# Antibody mutations against a Flavobacteriaceae alpha-beta barrel

The target, a stress responsive alpha-beta barrel domain-containing protein: MMLHTVVFKLKYEKESPKESQFFNEVSKLSLIPGVLNFKIFRQTSNKNDFDYCLSMKFETIKEYENYNNNPIHVHFVETYWVNYVEKFLELDYESY

The starting antibody Fv: VH: DVQLQESGPSLVKPSQTLSLTCSVTGDSIDNDGWSWIRKFPGNRLEYMGYVFMGRLTYYNPSLKSRISITRDTSKNQYYLDLNSVTTEDTATYYCANVHLVYWGQGTLVTVSA VL: DIVLTQSPATLSVTPGNSVSLSCRASQSINGWLHWYQQKSHESPRLLIKAASTRVSGIPSRFSGSGSGTDFTLSINSVETEDFGMYFCQQSYTLPPTFGGGTKLEIK

The predicted pose of the binder on its target:
């Protein structure tokens, strides 16, 4: 079981139409086979400058690789992620 | 086990809104995305759209101006509203999760005067 | 939208014999093709995901193959419970689309 997370900040204001568009596009990633427990979180800590987290699980690393190469994911990254995200940090975990 | 069950009217008049409910048991609707699919007479299947976390949605462009998919977490239900129906909307309607693994039994909706 | 064309529309087979069902995509979908069975008055049942991966609990007589535009579902030694409709579905682009189906019936 792999937990894939990314914390990020958008270039656009919170609650803006651009932010709403971005998250509607994010939701399309939920359709990709192998994605489990897909969640979107808002930041509540003041100890860092990231505003959001995307979180999902995969049964295997192979399922994650399939997700990463899926055309829905590739299109999302090229069209929305690159253009809308100011900064991010990918944090990937396995069970302790 | 995740189980889905469609409910709603079996007959709707043209120009009215078709409204269906999907009741989900065995999991919280917050843990997945939830779709509607329909099967026309003649076995043609059409993906209609989904709702995901809160109010994030996707609608098939063929239905975009007429369709709304919503959810109620407290009832563990999600809903289809299809506006301004015609006889061409006569179909069996299925609810399913976004990966199309868990499906309801389907409910036939006939649109007729 | 990606069009999936299934052939044949109807396939008659004697139980115990093997069959192959075809699904063709209007453009490459790599391996993002899934197979469903639907019996009369039942919901669709996922058999094969990602062209060739059998879902847990699906009998080993079902297998899938293909990539790009041409995909095949094979059923070795058809059993009486296998008769019904078979659909392919793509998850390569939105909206997801389905093939027109192949009816598998007793000869």
């Amino acid at each position: 079981m792999m937990l894939h997370t990314v914390v990020f900040k958008l270039k656009y204001e919170k609650e803006s139409p651009k932010e709403s568009q971005f998250f509607n596009e994010v939701s399309k990633l939920s359709l990709i086979p192998g994605v489990l427990n897909f969640k979107i979180f808002r930041q509540t800590s003041n100890k860092n400058d990231f505003d959001y987290c995307l979180s999902m699980k995969f049964e295997t690393i192979k399922e994650y690789e399939n997700y990463n190469n899926n055309p829905i994911h590739v299109h999302f990254v090229e069209t929305y992620w690159v253009n809308y995200v100011e900064k991010f940090l990918e944090l990937d975990y396995e069970s302790y | 086990d995740v189980q889905l069950q469609e409910s709603g009217p079996s007959l709707v008049k043209p120009s009215q809104t078709l409204s269906l409910t999907c009741s989900v048991t065995g999991d919280s609707i917050d843990n997945d995305g939830w779709s509607w699919i329909r099967k026309f007479p003649g076995n043609r299947l059409e993906y209609m759209g989904y709702v995901f976390m809160g109010r994030l949605t996707y609608y098939n462009p063929s239905l975009k101006s007429r369709i709304s998919i919503t959810r109620d977490t407290s009832k563990n239900q999600y809903y289809l509203d299809l506006n301004s129906v015609t006889t061409e909307d006569t179909a069996t309607y299925y609810c399913a999760n976004v990966h199309l693994v868990y499906w309801g039994q389907g409910t036939l909706v006939t649109v007729s005067a | 939208d990606i069009v999936l064309t299934q052939s044949p529309a109807t396939l008659s087979v004697t139980p115990g014999n093997s069959v192959s069902l075809s699904c063709r995509a209007s453009q490459s979908i790599n391996g993002w093709l899934h197979w469903y069975q639907q019996k009369s008055h039942e919901s669709p049942r996922l058999l094969i995901k990602a062209a060739s991966t059998r879902v847990s609990g699906i009998p080993s007589r079902f297998s899938g193959s293909g990539s790009g535009t041409d995909f095949t579902l094979s059923i070795n030694s058809v059993e009486t419970e296998d008769f019904g409709m078979y659909f392919c579905q793509q998850s390569y682009t939105l909206p997801p689309t389905f093939g027109g189906g192949t009816k598998l019936e007793i000869k």

The site includes a helical stretch from target Ser20 to Leu31, a loop containing Pro33 and Val35, a strand carrying Lys39 and Ile40, and a second region from Lys62 to Ile72. Numbering is sequential along each chain.

All structures and binding changes here are computed, not measured. Each round mutates the template, the best design so far.

## Heavy-chain Y58S + light-chain L94I

What happens when Tyr58 shrinks and Leu94 shifts its branch? Predicted affinity holds steady. Heavy-chain Ser58 only grazes target Lys28, where tyrosine rested. Light-chain Ile94 keeps target Lys28 and Leu31 and adds Ile72. The effects may be small or may cancel, and the template stays.

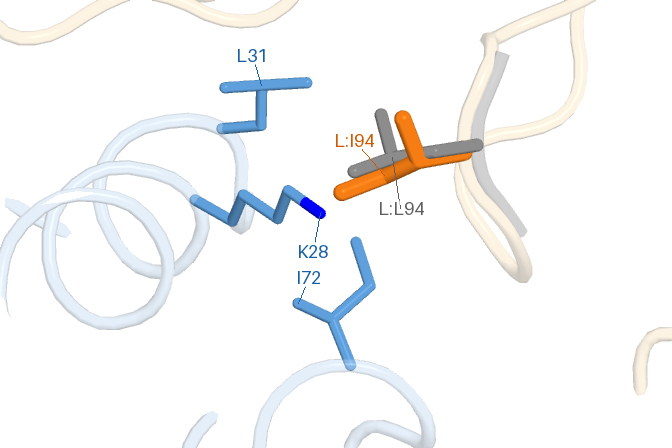
Light-chain L94I beside target Lys28, Leu31 and Ile72, with the old side chain gray, the new one orange and target residues blue. Throughout, dashed lines are the polar contacts of just the one model drawn; the text counts only contacts that most of the models share.

## Heavy-chain D30R + H99L

How do a charge reversal and a leucine in CDR-H3 fare? Predicted affinity falls sharply, and the complex cannot be modelled reliably. In the template, the heavy-chain Asp30 backbone hydrogen-bonds to target Lys39, and His99 bonds to the backbone of target Ser30 and Ile32. Arginine might repel the lysine, and leucine's side chain cannot hydrogen-bond, so either could be responsible.

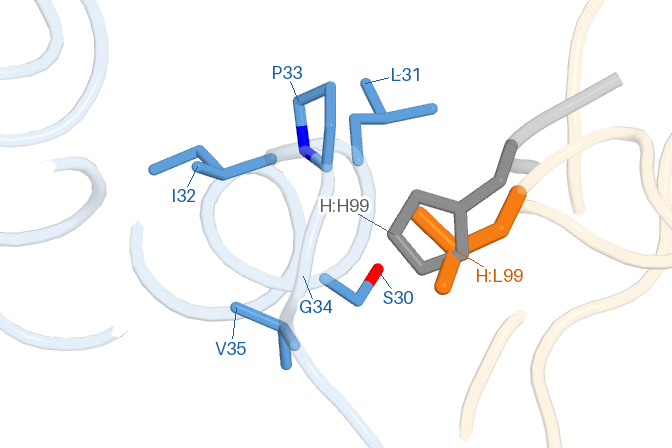
Heavy-chain H99L near target Ser30, Leu31 and Ile32.

## Light-chain S91Q + Y92W

What do larger side chains in CDR-L3 do? Predicted affinity rises sharply, and this becomes the template. Light-chain Ser91 only brushed the target, whereas Gln91 reaches the backbone of target Leu31 with a hydrogen bond. Trp92 keeps tyrosine's contact with target Pro71 and adds packing and a backbone hydrogen bond at Asn70. Longer reach and a broader ring plausibly improve the fit, though their shares cannot be separated.

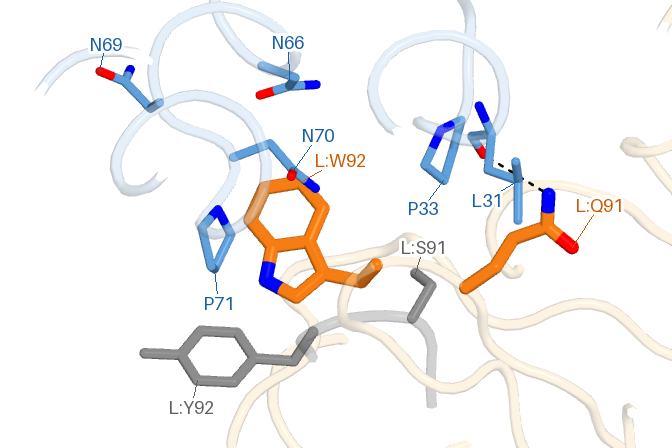
Light-chain S91Q and Y92W with target Leu31, Asn70 and Pro71.

## Light-chain N30G + W92Y

What if Asn30 loses its side chain and position 92 returns to tyrosine? Predicted affinity falls. Light-chain Gly30 gives up a faint touch on target Asn66, while Tyr92 keeps tryptophan's contacts with Asn70 and Pro71. These contacts do little to explain the drop.

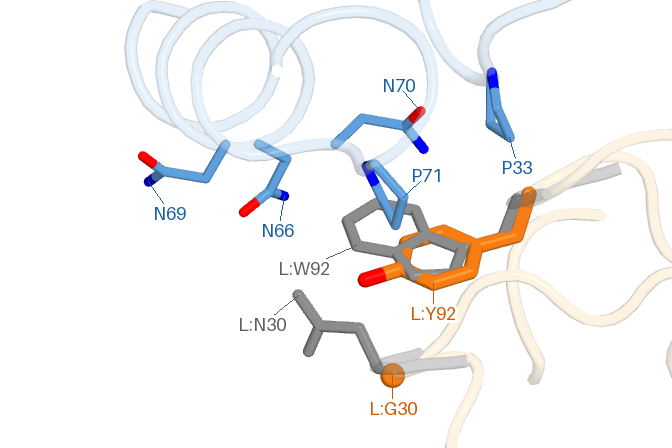
Light-chain N30G and W92Y near target Asn66, Asn70 and Pro71.

## Heavy-chain N31G + L56E + light-chain L94F

How does the interface take a glycine, an acid and a new ring? Predicted affinity falls steeply, with no dependable model of the complex. Heavy-chain Leu56 had covered target Phe23, Asn24 and Ser27, where burying a charge could be costly. Light-chain Phe94 might also crowd target Lys28 and Ile72, and heavy-chain Gly31 might loosen its loop.

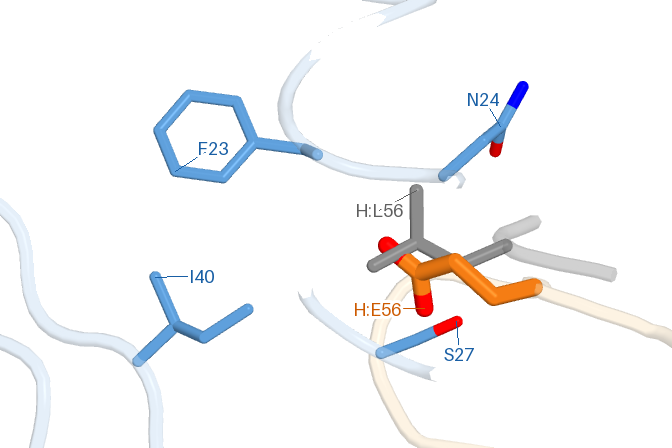
Heavy-chain L56E beside target Phe23, Asn24 and Ser27.

## Light-chain W32F + Q91G + W92Y

What follows from trimming these light-chain side chains? A large fall in predicted affinity. Phe32 keeps target Pro33 and Asn66 but misses Glu63. Gly91 loses the hydrogen bond to target Leu31, and Tyr92 holds Pro71 but releases Asn70. Together, the smaller residues seem to leave this side underfilled.

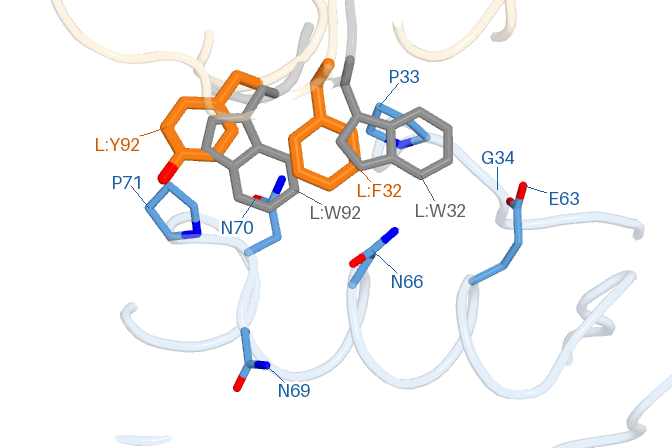
Light-chain W32F and W92Y with target Pro33, Glu63, Asn66, Asn70 and Pro71.

## Heavy-chain H99K + light-chain Q91S + W92Y

How does Lys99 do alongside the original CDR-L3? Predicted affinity falls sharply. Heavy-chain Lys99 preserves the template's hydrogen bonds to the backbone of target Ser30 and Val35, but leans on Val35 instead of Leu31. The light-chain reversions lose the bonds to target Leu31 and Asn70. Undoing the earlier gain could explain the fall without any harm from lysine.

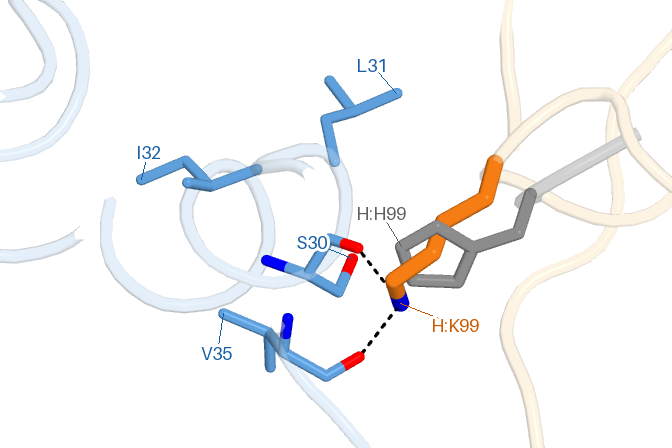
Heavy-chain H99K among target Ser30, Leu31 and Val35.

## Heavy-chain Y50I + light-chain N30R

What comes of replacing Tyr50 with isoleucine and Asn30 with arginine? Predicted affinity is about unchanged, and the template stays. Heavy-chain Ile50 loses the hydrogen bonds to target Ser27 and Lys28 but keeps Leu31, which heavy-chain Phe52 and light-chain Leu94 now also touch. Light-chain Arg30 merely skims target Asn66 and Asn69. Nonpolar packing may make up for the lost bonds.

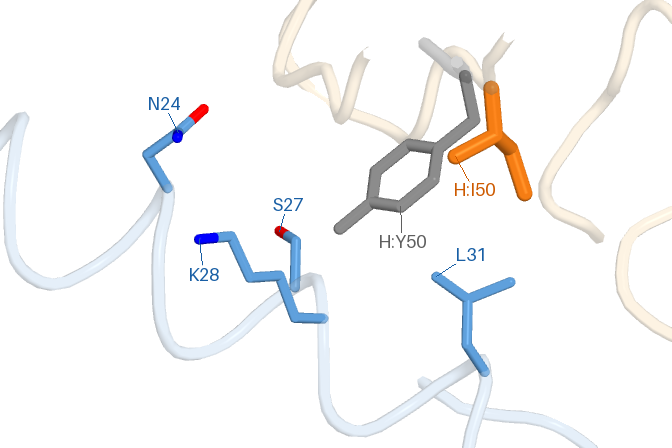
Heavy-chain Y50I beside target Ser27, Lys28 and Leu31.

## Heavy-chain Y50K + light-chain Q91L + L94M

What about lysine at 50 with leucine and methionine in CDR-L3? Predicted affinity falls a long way, and the antibody's placement becomes uncertain. Heavy-chain Lys50 would bring positive charge near target Lys28 and nonpolar Leu31. Light-chain Leu91 cannot supply glutamine's side-chain hydrogen bond, and Met94 reshapes the contact with target Lys28 and Ile72. No single cause can be isolated.

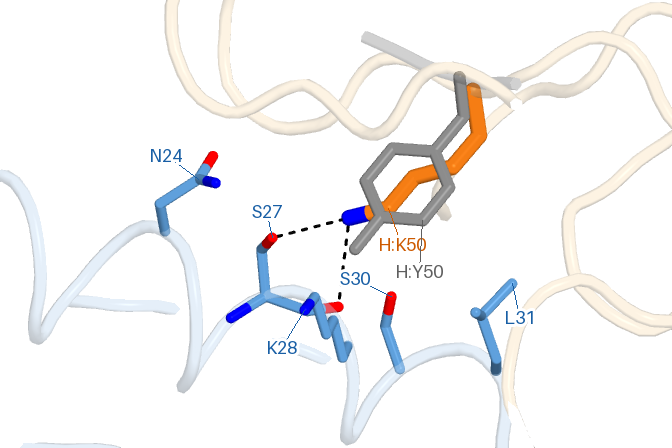
Heavy-chain Y50K near target Ser27, Lys28 and Leu31.

## Heavy-chain Y50R + light-chain H34Y

How do Arg50 and Tyr34 fare together? Predicted affinity falls sharply. Heavy-chain Arg50 keeps most of tyrosine's contacts, losing the bond to the target Lys28 backbone. Light-chain Tyr34, like histidine, hardly reaches target Pro33. Since the Ile50 design manages without that bond, positive charge is a likelier problem, although Tyr34 may contribute.

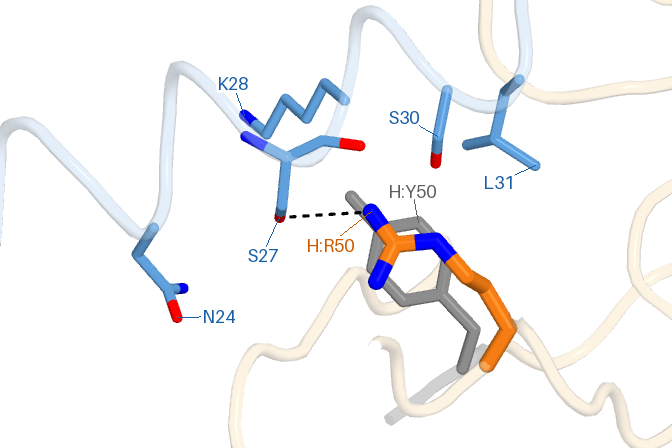
Heavy-chain Y50R with target Ser27, Lys28 and Leu31.

## Heavy-chain L56W + V98N

What do a broad ring in CDR-H2 and an amide in CDR-H3 bring? Predicted affinity rises, giving a new template. Heavy-chain Trp56 covers target Phe23, Asn24 and Ser27 as leucine did, and extends to Ser20. Asn98 retains valine's contact with target Leu31 while hydrogen-bonding to the side chain and backbone of Ser30. Both the wider coverage and the polar pairing could help.

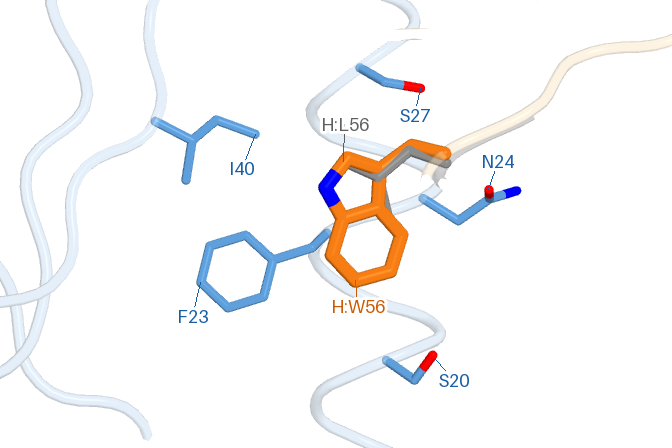
Heavy-chain L56W against target Ser20, Phe23, Asn24 and Ser27.

## Heavy-chain W56S + N98S + light-chain W32H

What happens with smaller polar residues at these positions? Predicted affinity falls. Heavy-chain Ser56 trades broad packing for a hydrogen bond to the target Phe23 backbone, and Ser98 loses the bonds to Ser30. Light-chain His32 keeps target Pro33 and bonds to Asn66 but leaves Gly34 and Glu63. The new bonds apparently do not repay the losses.

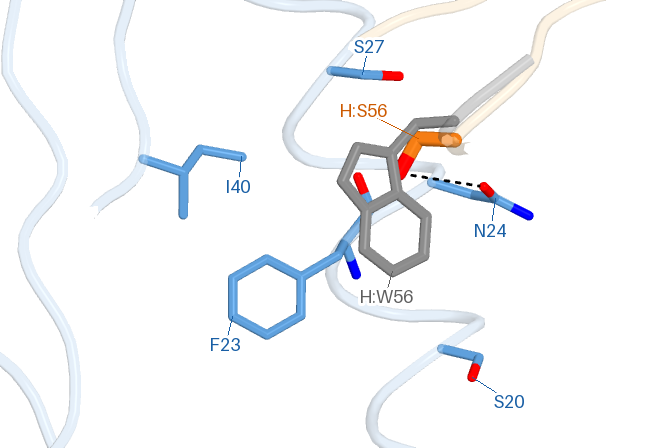
Heavy-chain W56S beside target Ser20, Phe23, Asn24 and Ser27.

## Heavy-chain W56F + H99N + light-chain W92Y

How do smaller rings and an asparagine at 99 compare? Predicted affinity falls steeply. Heavy-chain Phe56 no longer covers target Ser20 or Ser27, and light-chain Tyr92 lets go of Asn70. Heavy-chain Asn99 loses the bonds to the backbone of target Ser30 and Val35, perhaps because it is shorter than histidine or lysine. These losses probably add up.

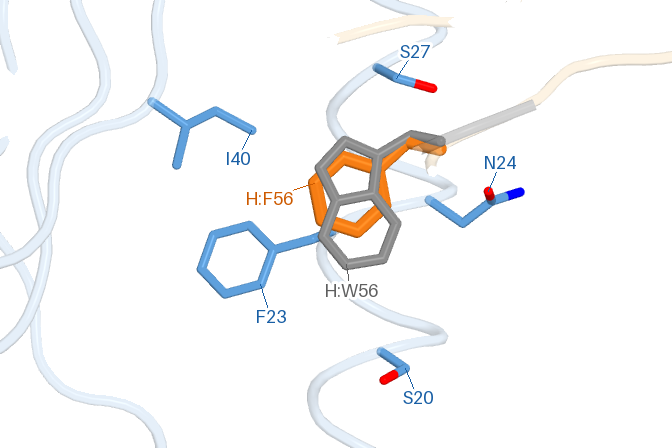
Heavy-chain W56F with target Ser20, Phe23, Asn24 and Ser27.

## Heavy-chain N31A + F52A

What do alanines do near the target's strand? Predicted affinity falls by a wide margin. Heavy-chain Phe52 had nestled among target Ser27, Ser30, Phe38 and Ile40, while Ala52 makes no lasting contact. Ala31 loses a backbone hydrogen bond to target Lys39, but neighbouring Asp30 picks one up, making the missing ring the likelier cause.

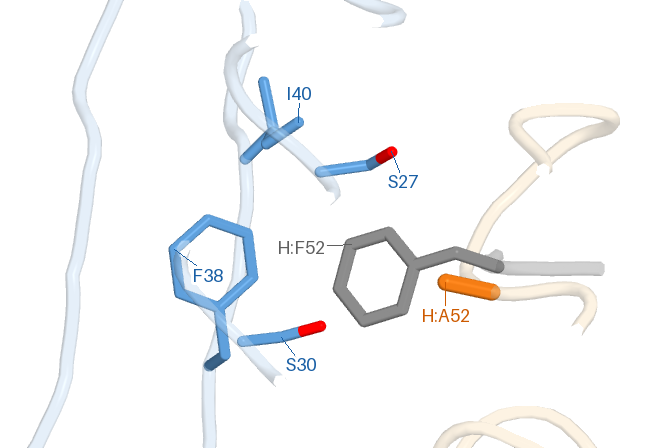
Heavy-chain F52A among target Ser27, Ser30, Phe38 and Ile40.

## Heavy-chain M53L + light-chain G31E + W32Y

What results from Leu53 together with an acid and a tyrosine in CDR-L1? Predicted affinity rises, and these mutations are kept. Light-chain Glu31 forms a salt bridge with target Lys62, where glycine had no stable contact. Tyr32 gives up target Gly34 and Glu63 but keeps Pro33 and hydrogen-bonds to Asn66. Heavy-chain Leu53 matches methionine's contacts with target Lys39 and Ile40, so the new polar pairings plausibly supply the gain.

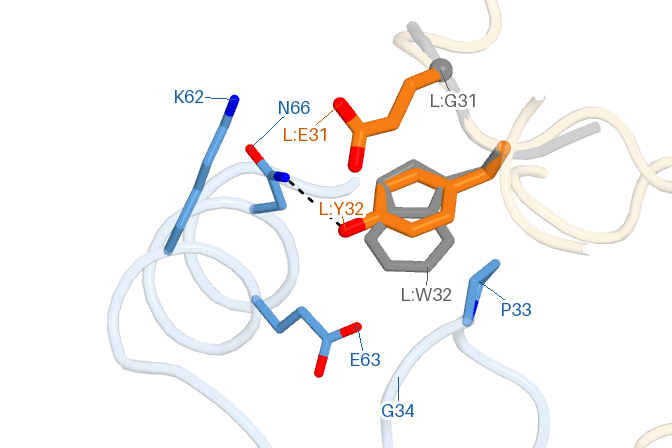
Light-chain G31E and W32Y with target Pro33, Lys62 and Asn66.

## What this target wants from a binder

The best design carries heavy-chain M53L + L56W + V98N and light-chain G31E + W32Y + S91Q + Y92W. Its interface is confidently modelled, and its predicted affinity is far above that of the start.

Its sequence: VH: DVQLQESGPSLVKPSQTLSLTCSVTGDSIDNDGWSWIRKFPGNRLEYMGYVFLGRWTYYNPSLKSRISITRDTSKNQYYLDLNSVTTEDTATYYCANNHLVYWGQGTLVTVSA VL: DIVLTQSPATLSVTPGNSVSLSCRASQSINEYLHWYQQKSHESPRLLIKAASTRVSGIPSRFSGSGSGTDFTLSINSVETEDFGMYFCQQQWTLPPTFGGGTKLEIK

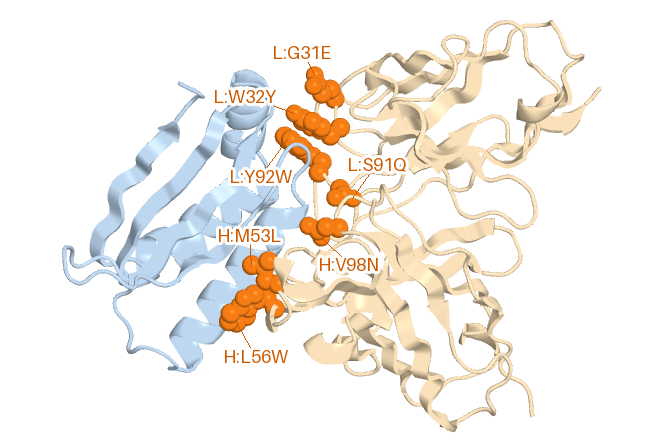
The final complex, with the target pale blue, the binder pale orange and side chains that differ from the start as orange spheres.

The predictions favor broad aromatic coverage: heavy-chain Phe52 between helix and strand, heavy-chain Trp56 over target Ser20 to Ser27, and light-chain Trp92 against target Asn70 and Pro71.

They also favor polar side chains that reach the target's exposed backbone, notably heavy-chain His99 at Ser30 and Val35, and light-chain Gln91 at Leu31. Heavy-chain Asn98 suits the same area, though its bonds to target Ser30 are absent from the final model. At the edge, light-chain Glu31 complements target Lys62, and Tyr32 pairs with Asn66.

The predictions argue against shrinking the large rings, removing the reach of heavy-chain 99 or light-chain 91, and placing positive charge at heavy-chain 50 or an acid at heavy-chain 56. Every round changes several residues, so each preference for a single position remains an inference.